# Editing a nanobody against an Anaerovibrio HPt domain

The target was an HPt domain-containing protein from Anaerovibrio, and the sequence used may be a single domain of it.

Target sequence: MSTLTDSLKSMGCGIDEAMARFLNNEAFYEKCFKKFLDDTVFEGLGAALSTQSVEDGFSMAHNLKGVSANLGITPMYEIVAALTEELRAGSMPADAMDRYQEILKMRDDLKRLV

Starting nanobody (VHH): ELQLVESGGGLVQAGGSLTVSCAASGSGFSLYAVGWSRQAPGKERELVAEIDEDGDIYYADTVKGRFTISRDNAKNTLYLQMNSLKPEDTAMYYCAAIGDPLRPDFTEPYWGQGTQVTVSG

The predicted pose of the binder on its target:
């Protein structure tokens, strides 16, 4: 088990389940993990929220939720899933930008693991 | 949806060579990371080799230099050329395919039913 895997487990991530989806190929997982953290979906979500676009915000949040689940990044999945459901219902949460900043902080923390 | 069927297994003497194939049916084969895992009796399944959609290749240390993975996207086929075979290579060999994990519609790997490779000593 890699140092990245150990760190993610300590954060409460579902890494054993995620690694099974990657055929237990830790190098492939880490490649995908790095690509995710540099994905423009993070900035796209921010743009949608700052312009009050519920439709675009839902699209970006739904994408981010799915990839967080695929990689087993449970803390990020939980915040994004809640945001996704509120946007699906057609409302912009009053604290959407606060949640976005929390998501970005998690991304930055995760970047330090690689 | 992708379905996978392995073939080419058989009995071979130690030091010999064998190629196993995996035929994929369905659309989008070129977009999948594809690979071979093997399971010997009483042991856990282990990844042998994998080639992703970008062409990046992984080999297990136990097969490096002896096995070669390749894919033919026009024929929707994955290959494993096995040279210098040893009795410890005896296993059921399974083909697997993984969609793009950076898409929200990513699912669990698709698996074939396996093809038996037996290396006698």
């Amino acid at each position: 088990m890699s140092t990245l895997t150990d760190s993610l487990k300590s954060m409460g991530c579902g890494i054993d389940e995620a690694m099974a989806r990657f055929l237990n190929n830790e190098a492939f997982y880490e490649k995908c993990f790095k690509k995710f953290l540099d994905d423009t979906v993070f900035e796209g979500l921010g743009a949608a929220l700052s312009t009050q676009s519920v439709e675009d915000g839902f699209s970006m949040a739904h994408n981010l939720k799915g990839v967080s689940a695929n990689l087993g990044i449970t803390p990020m999945y939980e915040i994004v899933a809640a945001l996704t459901e509120e946007l699906r219902a057609g409302s912009m949460p009053a604290d959407a930008m606060d949640r976005y900043q929390e998501i970005l902080k998690m991304r930055d923390d995760l970047k330090r693991l690689v | 949806e992708l379905q996978l069927v392995e073939s080419g297994g058989g009995l071979v003497q130690a030091g010999g060579s064998l190629t196993v194939s995996c035929a994929a049916s369905g659309s989008g084969f070129s977009l999948y990371a594809v690979g071979w895992s093997r399971q010997a009796p009483g042991k856990e399944r282990e990844l042998v080799a994998e080639i992703d959609e970008d062409g990046d290749i992984y080999y297990a240390d136990t097969v490096k230099g002896r096995f070669t993975i390749s894919r033919d996207n026009a024929k929707n086929t994955l290959y494993l050329q096995m040279n210098s075979l040893k009795p410890e290579d005896t296993a059921m060999y399974y083909c697997a395919a993984i969609g793009d994990p950076l898409r929200p519609d990513f699912t669990e790997p698709y698996w074939g039913q396996g093809t038996q490779v037996t290396v006698s000593g």

The site was largely helical. It included the target's hydrophobic Phe22, Leu23, Phe28, Cys32 and Phe36, its positively charged Arg21, Lys31 and Lys35, and its polar Asn25, Asn63 and Asn70. The binder met it mainly through CDR2 and CDR3.

Residues are numbered sequentially along each chain, not by an antibody scheme. Every structure, and every gain, loss or lack of change, was computed rather than measured.

## Round 1: D54Q

D54Q, in CDR2, left computed binding about the same and was not kept. The binder's Asp54 had formed salt bridges with the target's Lys31 and Lys35. Glutamine hydrogen-bonded to Lys31, while binder Leu102 gained contact with target Cys32, which together may have offset the lost charge.

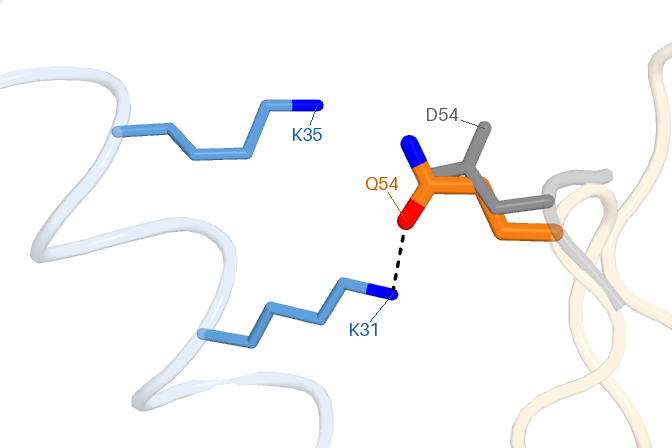
D54Q beside target Lys31 and Lys35, with the old side chain gray, the new one orange and target residues blue. The close-ups each come from a single predicted structure, whose polar contacts are dashed; the description keeps to bonds found in a majority of the models.

## Round 2: I98W

I98W, in CDR3, was computed to be strongly unfavorable. Isoleucine had nestled against the target's Phe22, Leu23 and Phe28, but with tryptophan the binder could not be placed reliably. The large ring probably did not fit this hydrophobic patch.

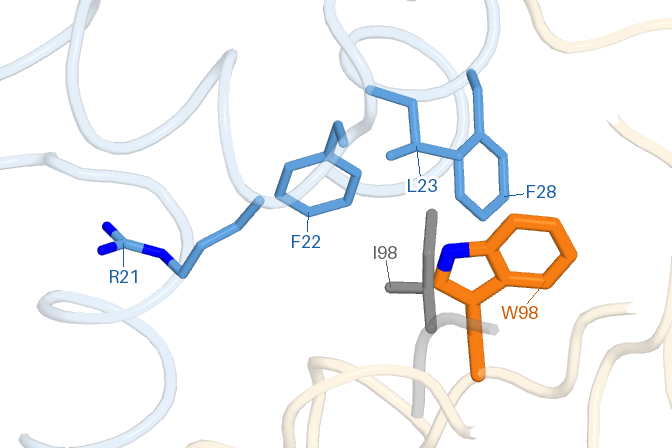
I98W with target Arg21, Phe22, Leu23 and Phe28.

## Round 3: I98L, P101W and P109Y

With I98L, P101W and P109Y together in CDR3, computed binding went down sharply. The original residues had covered the target's Arg21, Phe22, Leu23, Phe28 and Cys32, and the variant yielded no trustworthy complex. Crowding was a plausible cause, though no single edit could be blamed.

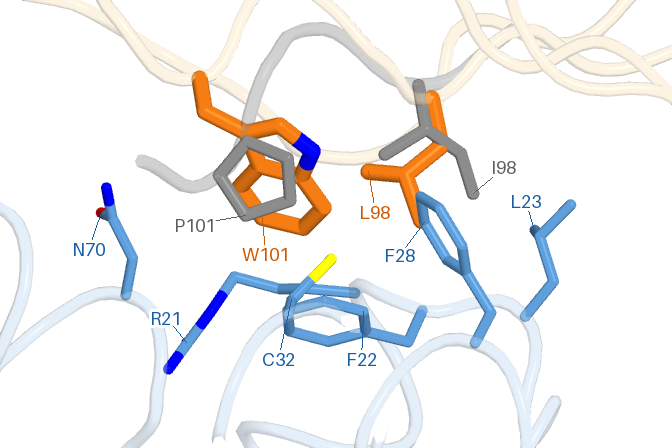
P101W and I98L laid onto the earlier pose, near target Phe22, Leu23, Phe28 and Cys32.

## Round 4: D52N

The D52N variant was predicted to bind more weakly. In CDR2, Asp52 had rested on the target's Phe28 and formed a salt bridge with Lys31, whereas asparagine only grazed them. Because these side chains are similar in size, the loss pointed to the negative charge.

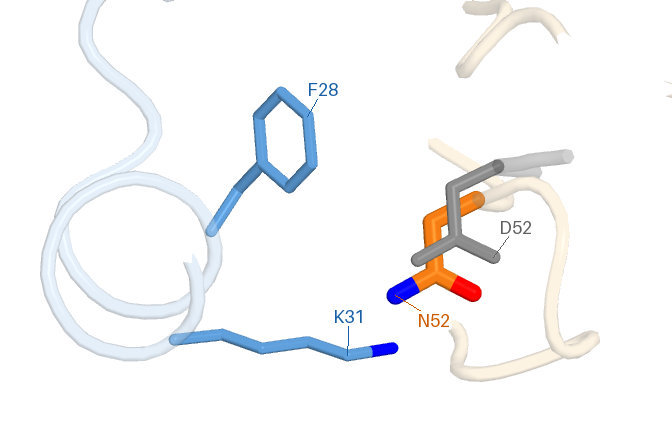
D52N beside target Phe28 and Lys31.

## Round 5: D52W

D52W was also expected to hurt. Tryptophan lay against the target's Phe28 and Lys31 without a salt bridge, and binder Ala96 lost contact with target Leu23. A larger surface apparently could not replace the charge pairing.

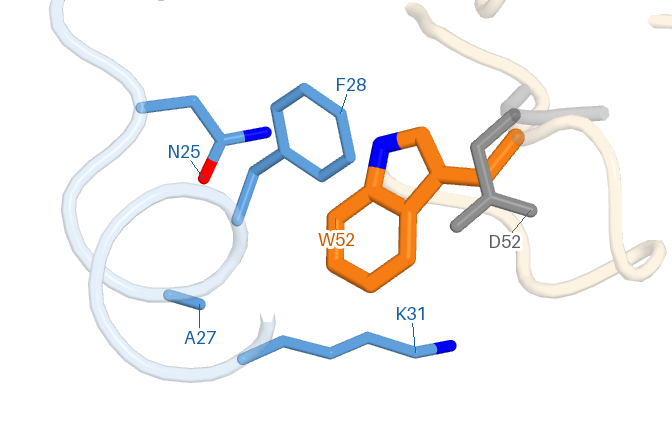
D52W among target Asn25, Ala27, Phe28 and Lys31.

## Round 6: L102E

L102E, in CDR3, made little difference to computed binding and was set aside. Leucine had leaned on the target's Lys35 and Phe36. Glutamate still touched Lys35 and hydrogen-bonded to the Phe36 backbone, but repulsion from the target's nearby Asp39 may have cancelled any benefit.

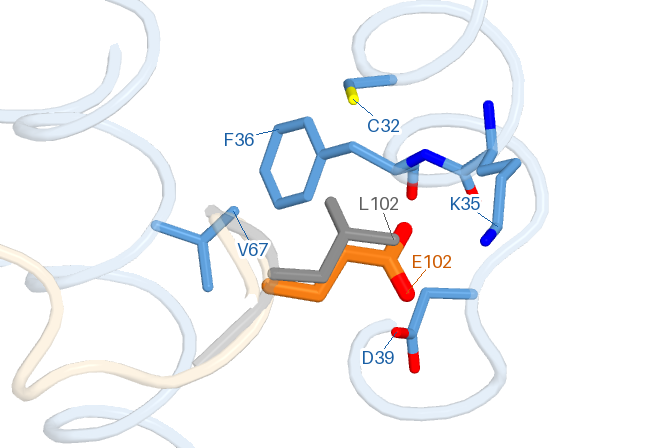
L102E with target Lys35, Phe36 and Asp39.

## Round 7: F106P

F106P made the modelled interface deteriorate severely. Phe106 in CDR3 had lain against the target's Arg21 and Asn70, and with proline no dependable binding arrangement emerged. Besides removing the aromatic ring, proline restricts the backbone and may have distorted the loop.

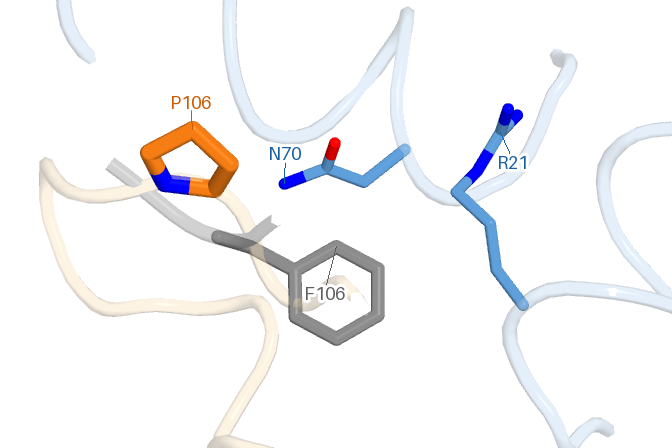
F106P near target Arg21 and Asn70.

## Round 8: Y58H, F106R and T107I

Computed binding went up with Y58H, F106R and T107I, and this variant replaced the start as the best design so far. In CDR2, His58 touched the target's Asn25 as tyrosine had. In CDR3, Arg106 gave up the phenylalanine's packing and only brushed target Asn70.

Ile107, unlike the threonine it replaced, held steady contact with the target's Arg21, Phe22 and Asn70, and its backbone hydrogen-bonded to Asn70. The binder's Asp105 gained a backbone bond to that asparagine too, and its Leu102 reached target Cys32. The isoleucine's packing offered a plausible explanation, but these edits were not tested separately.

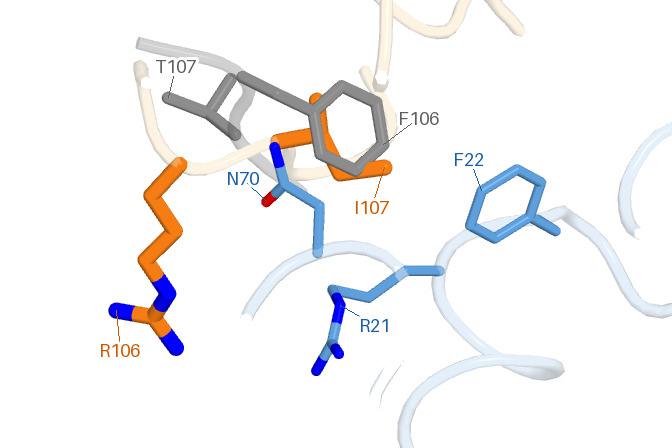
T107I and F106R with target Arg21, Phe22 and Asn70.

## Round 9: P109I

P109I, in CDR3, was computed to be roughly neutral and was not carried forward. Isoleucine covered the target's Arg21 and Leu23 as proline had, although binder Ala96 lost touch with Leu23. Either compact nonpolar side chain seemed adequate.

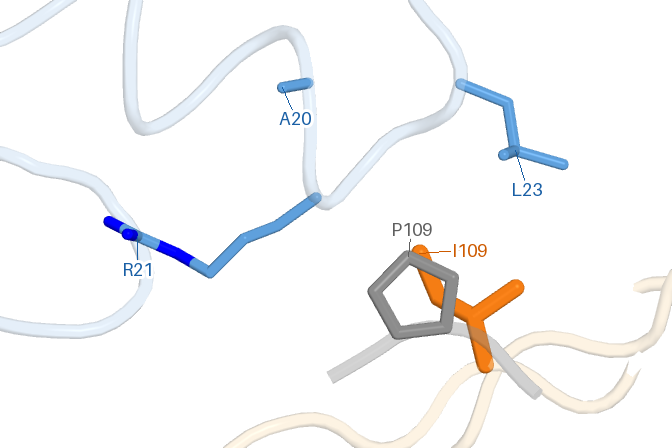
P109I beside target Ala20, Arg21 and Leu23.

## Round 10: R103L

The modelled interface improved with R103L, which joined the best design so far. Before and after, this CDR3 residue hydrogen-bonded to the target's Asn70 through its backbone, so the contacts did not explain the gain.

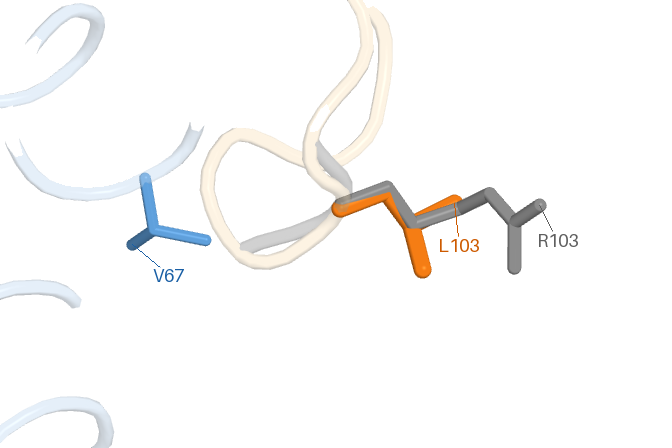
R103L near target Val67.

## Round 11: E53M

E53M, in CDR2, was predicted to make the nanobody bind more tightly and was kept. Glutamate had scarcely reached the target's Phe28, whereas methionine settled against it. A flexible, nonpolar side chain probably suited the aromatic ring better than a carboxylate, which prefers water.

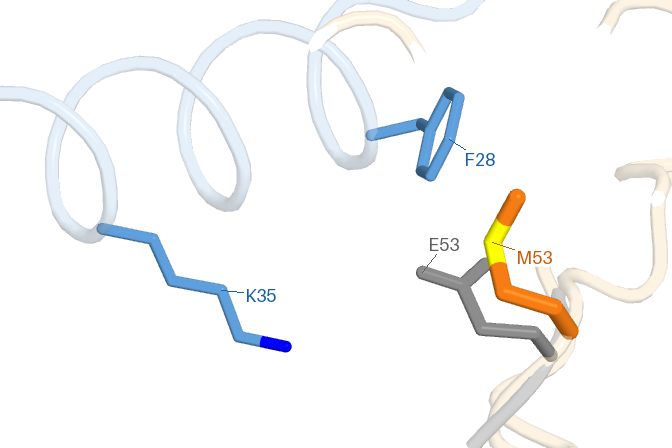
E53M with target Phe28 and Lys35.

## Round 12: P101G

P101G sent computed binding down steeply. Glycine preserved the backbone hydrogen bond from CDR3 to the target's Asn70 but lost proline's packing against Phe22, Phe28 and Cys32. The proline ring likely both filled this hollow and stiffened the loop.

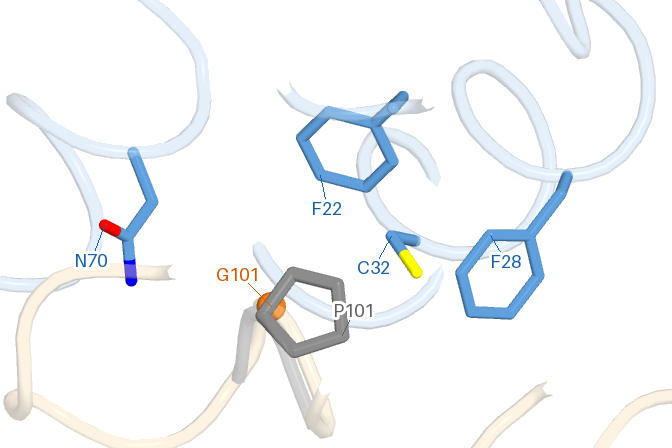
P101G among target Phe22, Phe28, Cys32 and Asn70.

## Round 13: D52Y, D54E and I98F

The combination of D52Y, D54E and I98F was computed to be highly unfavorable. The binder took a different pose, and the edited residues left their partners around the target's Phe28 and Lys31. Tyr52 now met target Lys65 and Tyr77, Glu54 met target Glu17 and Arg21, and Phe98 met target His62 and Gly66. With the whole binder displaced, individual effects could not be separated.

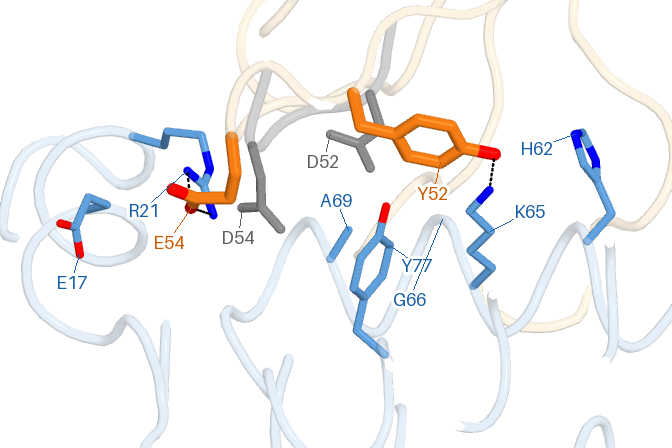
D52Y and D54E, with the old binder laid onto the new pose, near target Glu17, Arg21, Lys65 and Tyr77.

## Round 14: D54V

D54V was expected to hurt badly. Aspartate had paired with the target's Lys31 and Lys35, and with valine the binder's placement became uncertain. Since glutamine had been tolerated in the starting design, this position seemed to need at least a polar partner for lysine.

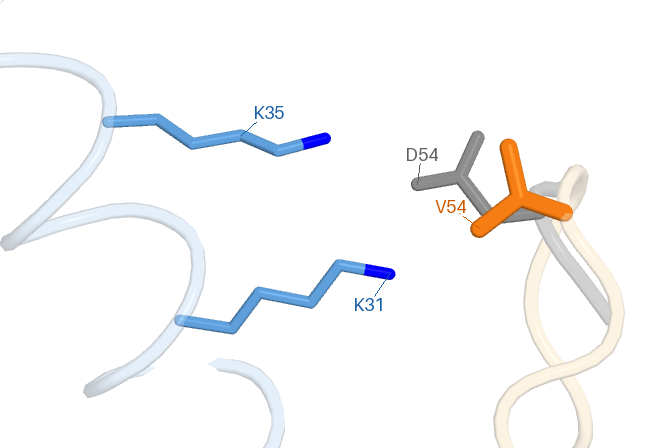
D54V laid onto the earlier pose, beside target Lys31 and Lys35.

## Round 15: I107D

With I107D, the modelled interface deteriorated greatly. Aspartate kept none of isoleucine's lasting contacts with the target's Arg21, Phe22 and Asn70, and binder Asp105 lost its backbone bond to Asn70. Despite the nearby arginine, this spot appeared to favor nonpolar packing over an acid.

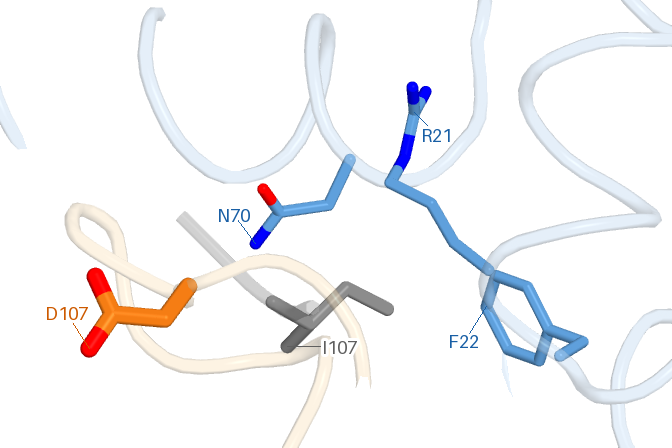
I107D with target Arg21, Phe22 and Asn70.

## Round 16: D54E, L102V and D105N

The variant carrying D54E, L102V and D105N was predicted to bind far more weakly. Glu54 retained the salt bridges to target Lys31 and Lys35, and Asn105 the backbone bond to target Asn70. The shorter Val102 touched target Cys32 but no longer Lys35 or Phe36. That lost reach may have mattered, although no edit was isolated.

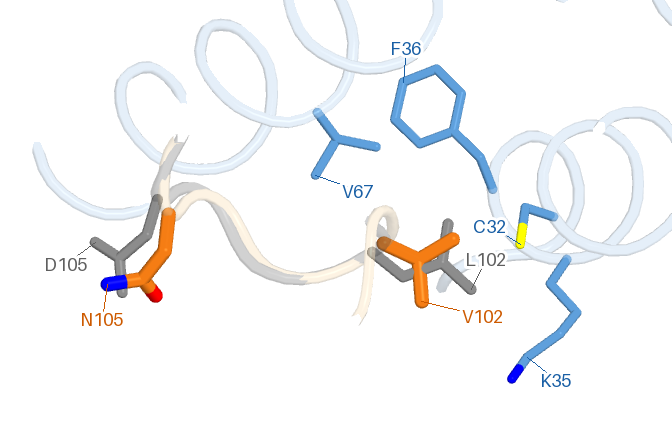
L102V and D105N near target Cys32, Lys35, Phe36 and Val67.

## Round 17: P101M

Computed binding went down heavily with P101M. Methionine retained contact with the target's Phe22 and Asn70 but traded Phe28 and Cys32 for Arg21, while binder Ile107 lost its hold on Arg21 and Phe22. Together with the glycine result, this suggested that proline's shape mattered beyond its hydrophobicity.

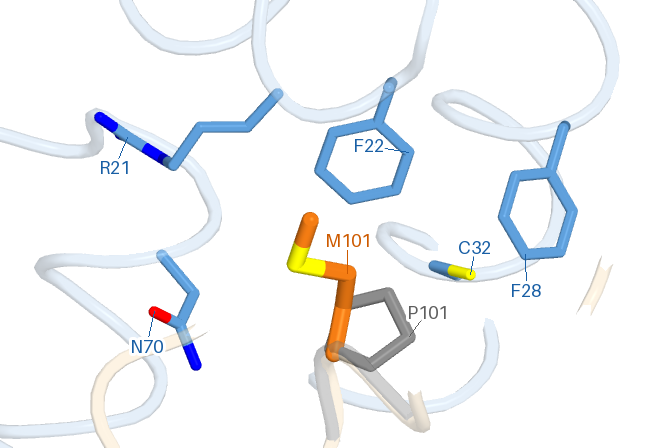
P101M among target Arg21, Phe22, Phe28, Cys32 and Asn70.

## Round 18: D52R

D52R was computed to be very unfavorable. Arginine still touched the target's Phe28 but could not form the salt bridge to Lys31. The binder also lost Glu50's packing on target Asn25, Met53's on Phe28, and Asp54's salt bridge to Lys35. Reversing the charge probably unsettled much of CDR2.

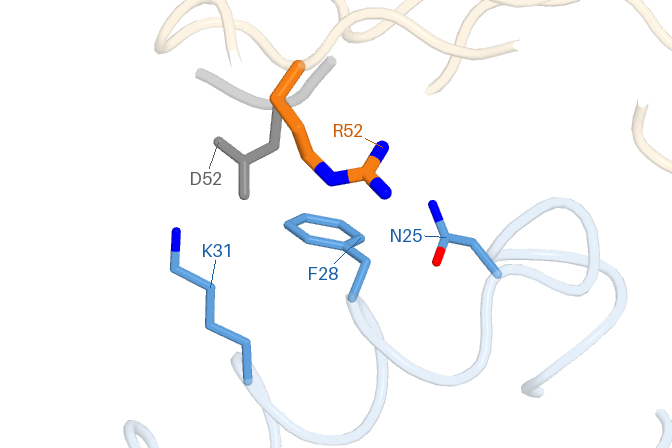
D52R beside target Asn25, Phe28 and Lys31.

## Round 19: E50Y

E50Y, in CDR2, left predicted binding essentially unchanged and was not adopted. Glutamate had touched and hydrogen-bonded to the target's Asn25. Tyrosine lay against target Leu23 instead, and binder His58 lost contact with Asn25, so gains and losses may have balanced.

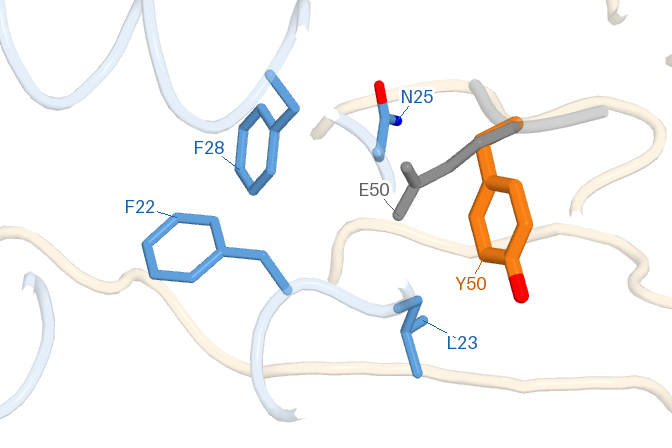
E50Y with target Phe22, Leu23, Asn25 and Phe28.

## The resulting design

The best design overall came from round 11 and carried E53M, Y58H, R103L, F106R and T107I. It was predicted to bind far more tightly than the start, and its interface was modelled with confidence.

Final sequence: ELQLVESGGGLVQAGGSLTVSCAASGSGFSLYAVGWSRQAPGKERELVAEIDMDGDIHYADTVKGRFTISRDNAKNTLYLQMNSLKPEDTAMYYCAAIGDPLLPDRIEPYWGQGTQVTVSG

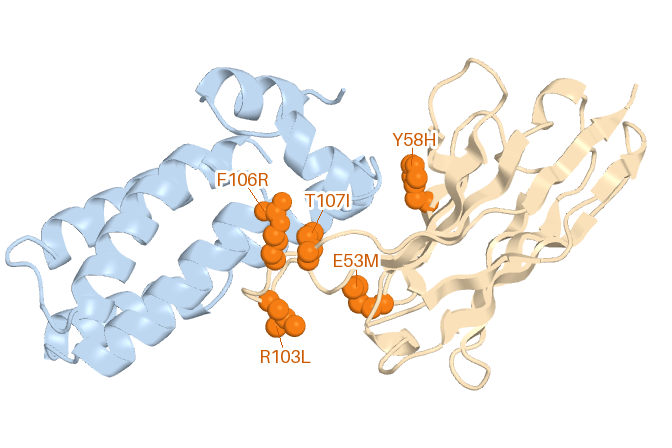
The whole final complex, with the target pale blue, the binder pale orange and side chains that differ from the start as orange spheres.

## What this target wants from a binder

The predictions favored a closely fitted, nonpolar CDR3: Ile98 and Pro101 against the target's Phe22 and Phe28, and Ile107 against its Arg21 and Phe22, with backbone hydrogen bonds from the loop to target Asn70. Binder position 102 may need enough length to reach target Lys35 and Phe36. Leucine was preferred to arginine at binder position 103, for unclear reasons.

In CDR2, they favored charge matched to the target's Lys31 and Lys35, with aspartate at 52 and an acidic or hydrogen-bonding side chain at 54. Between these, methionine at 53 suited target Phe28. Binder positions 50 and 109 each tolerated a substitution without gain.

The predictions argued against tryptophan at binder position 98, replacing Pro101, proline at 106, aspartate at 107, valine at 54, and removing or reversing the negative charge at 52.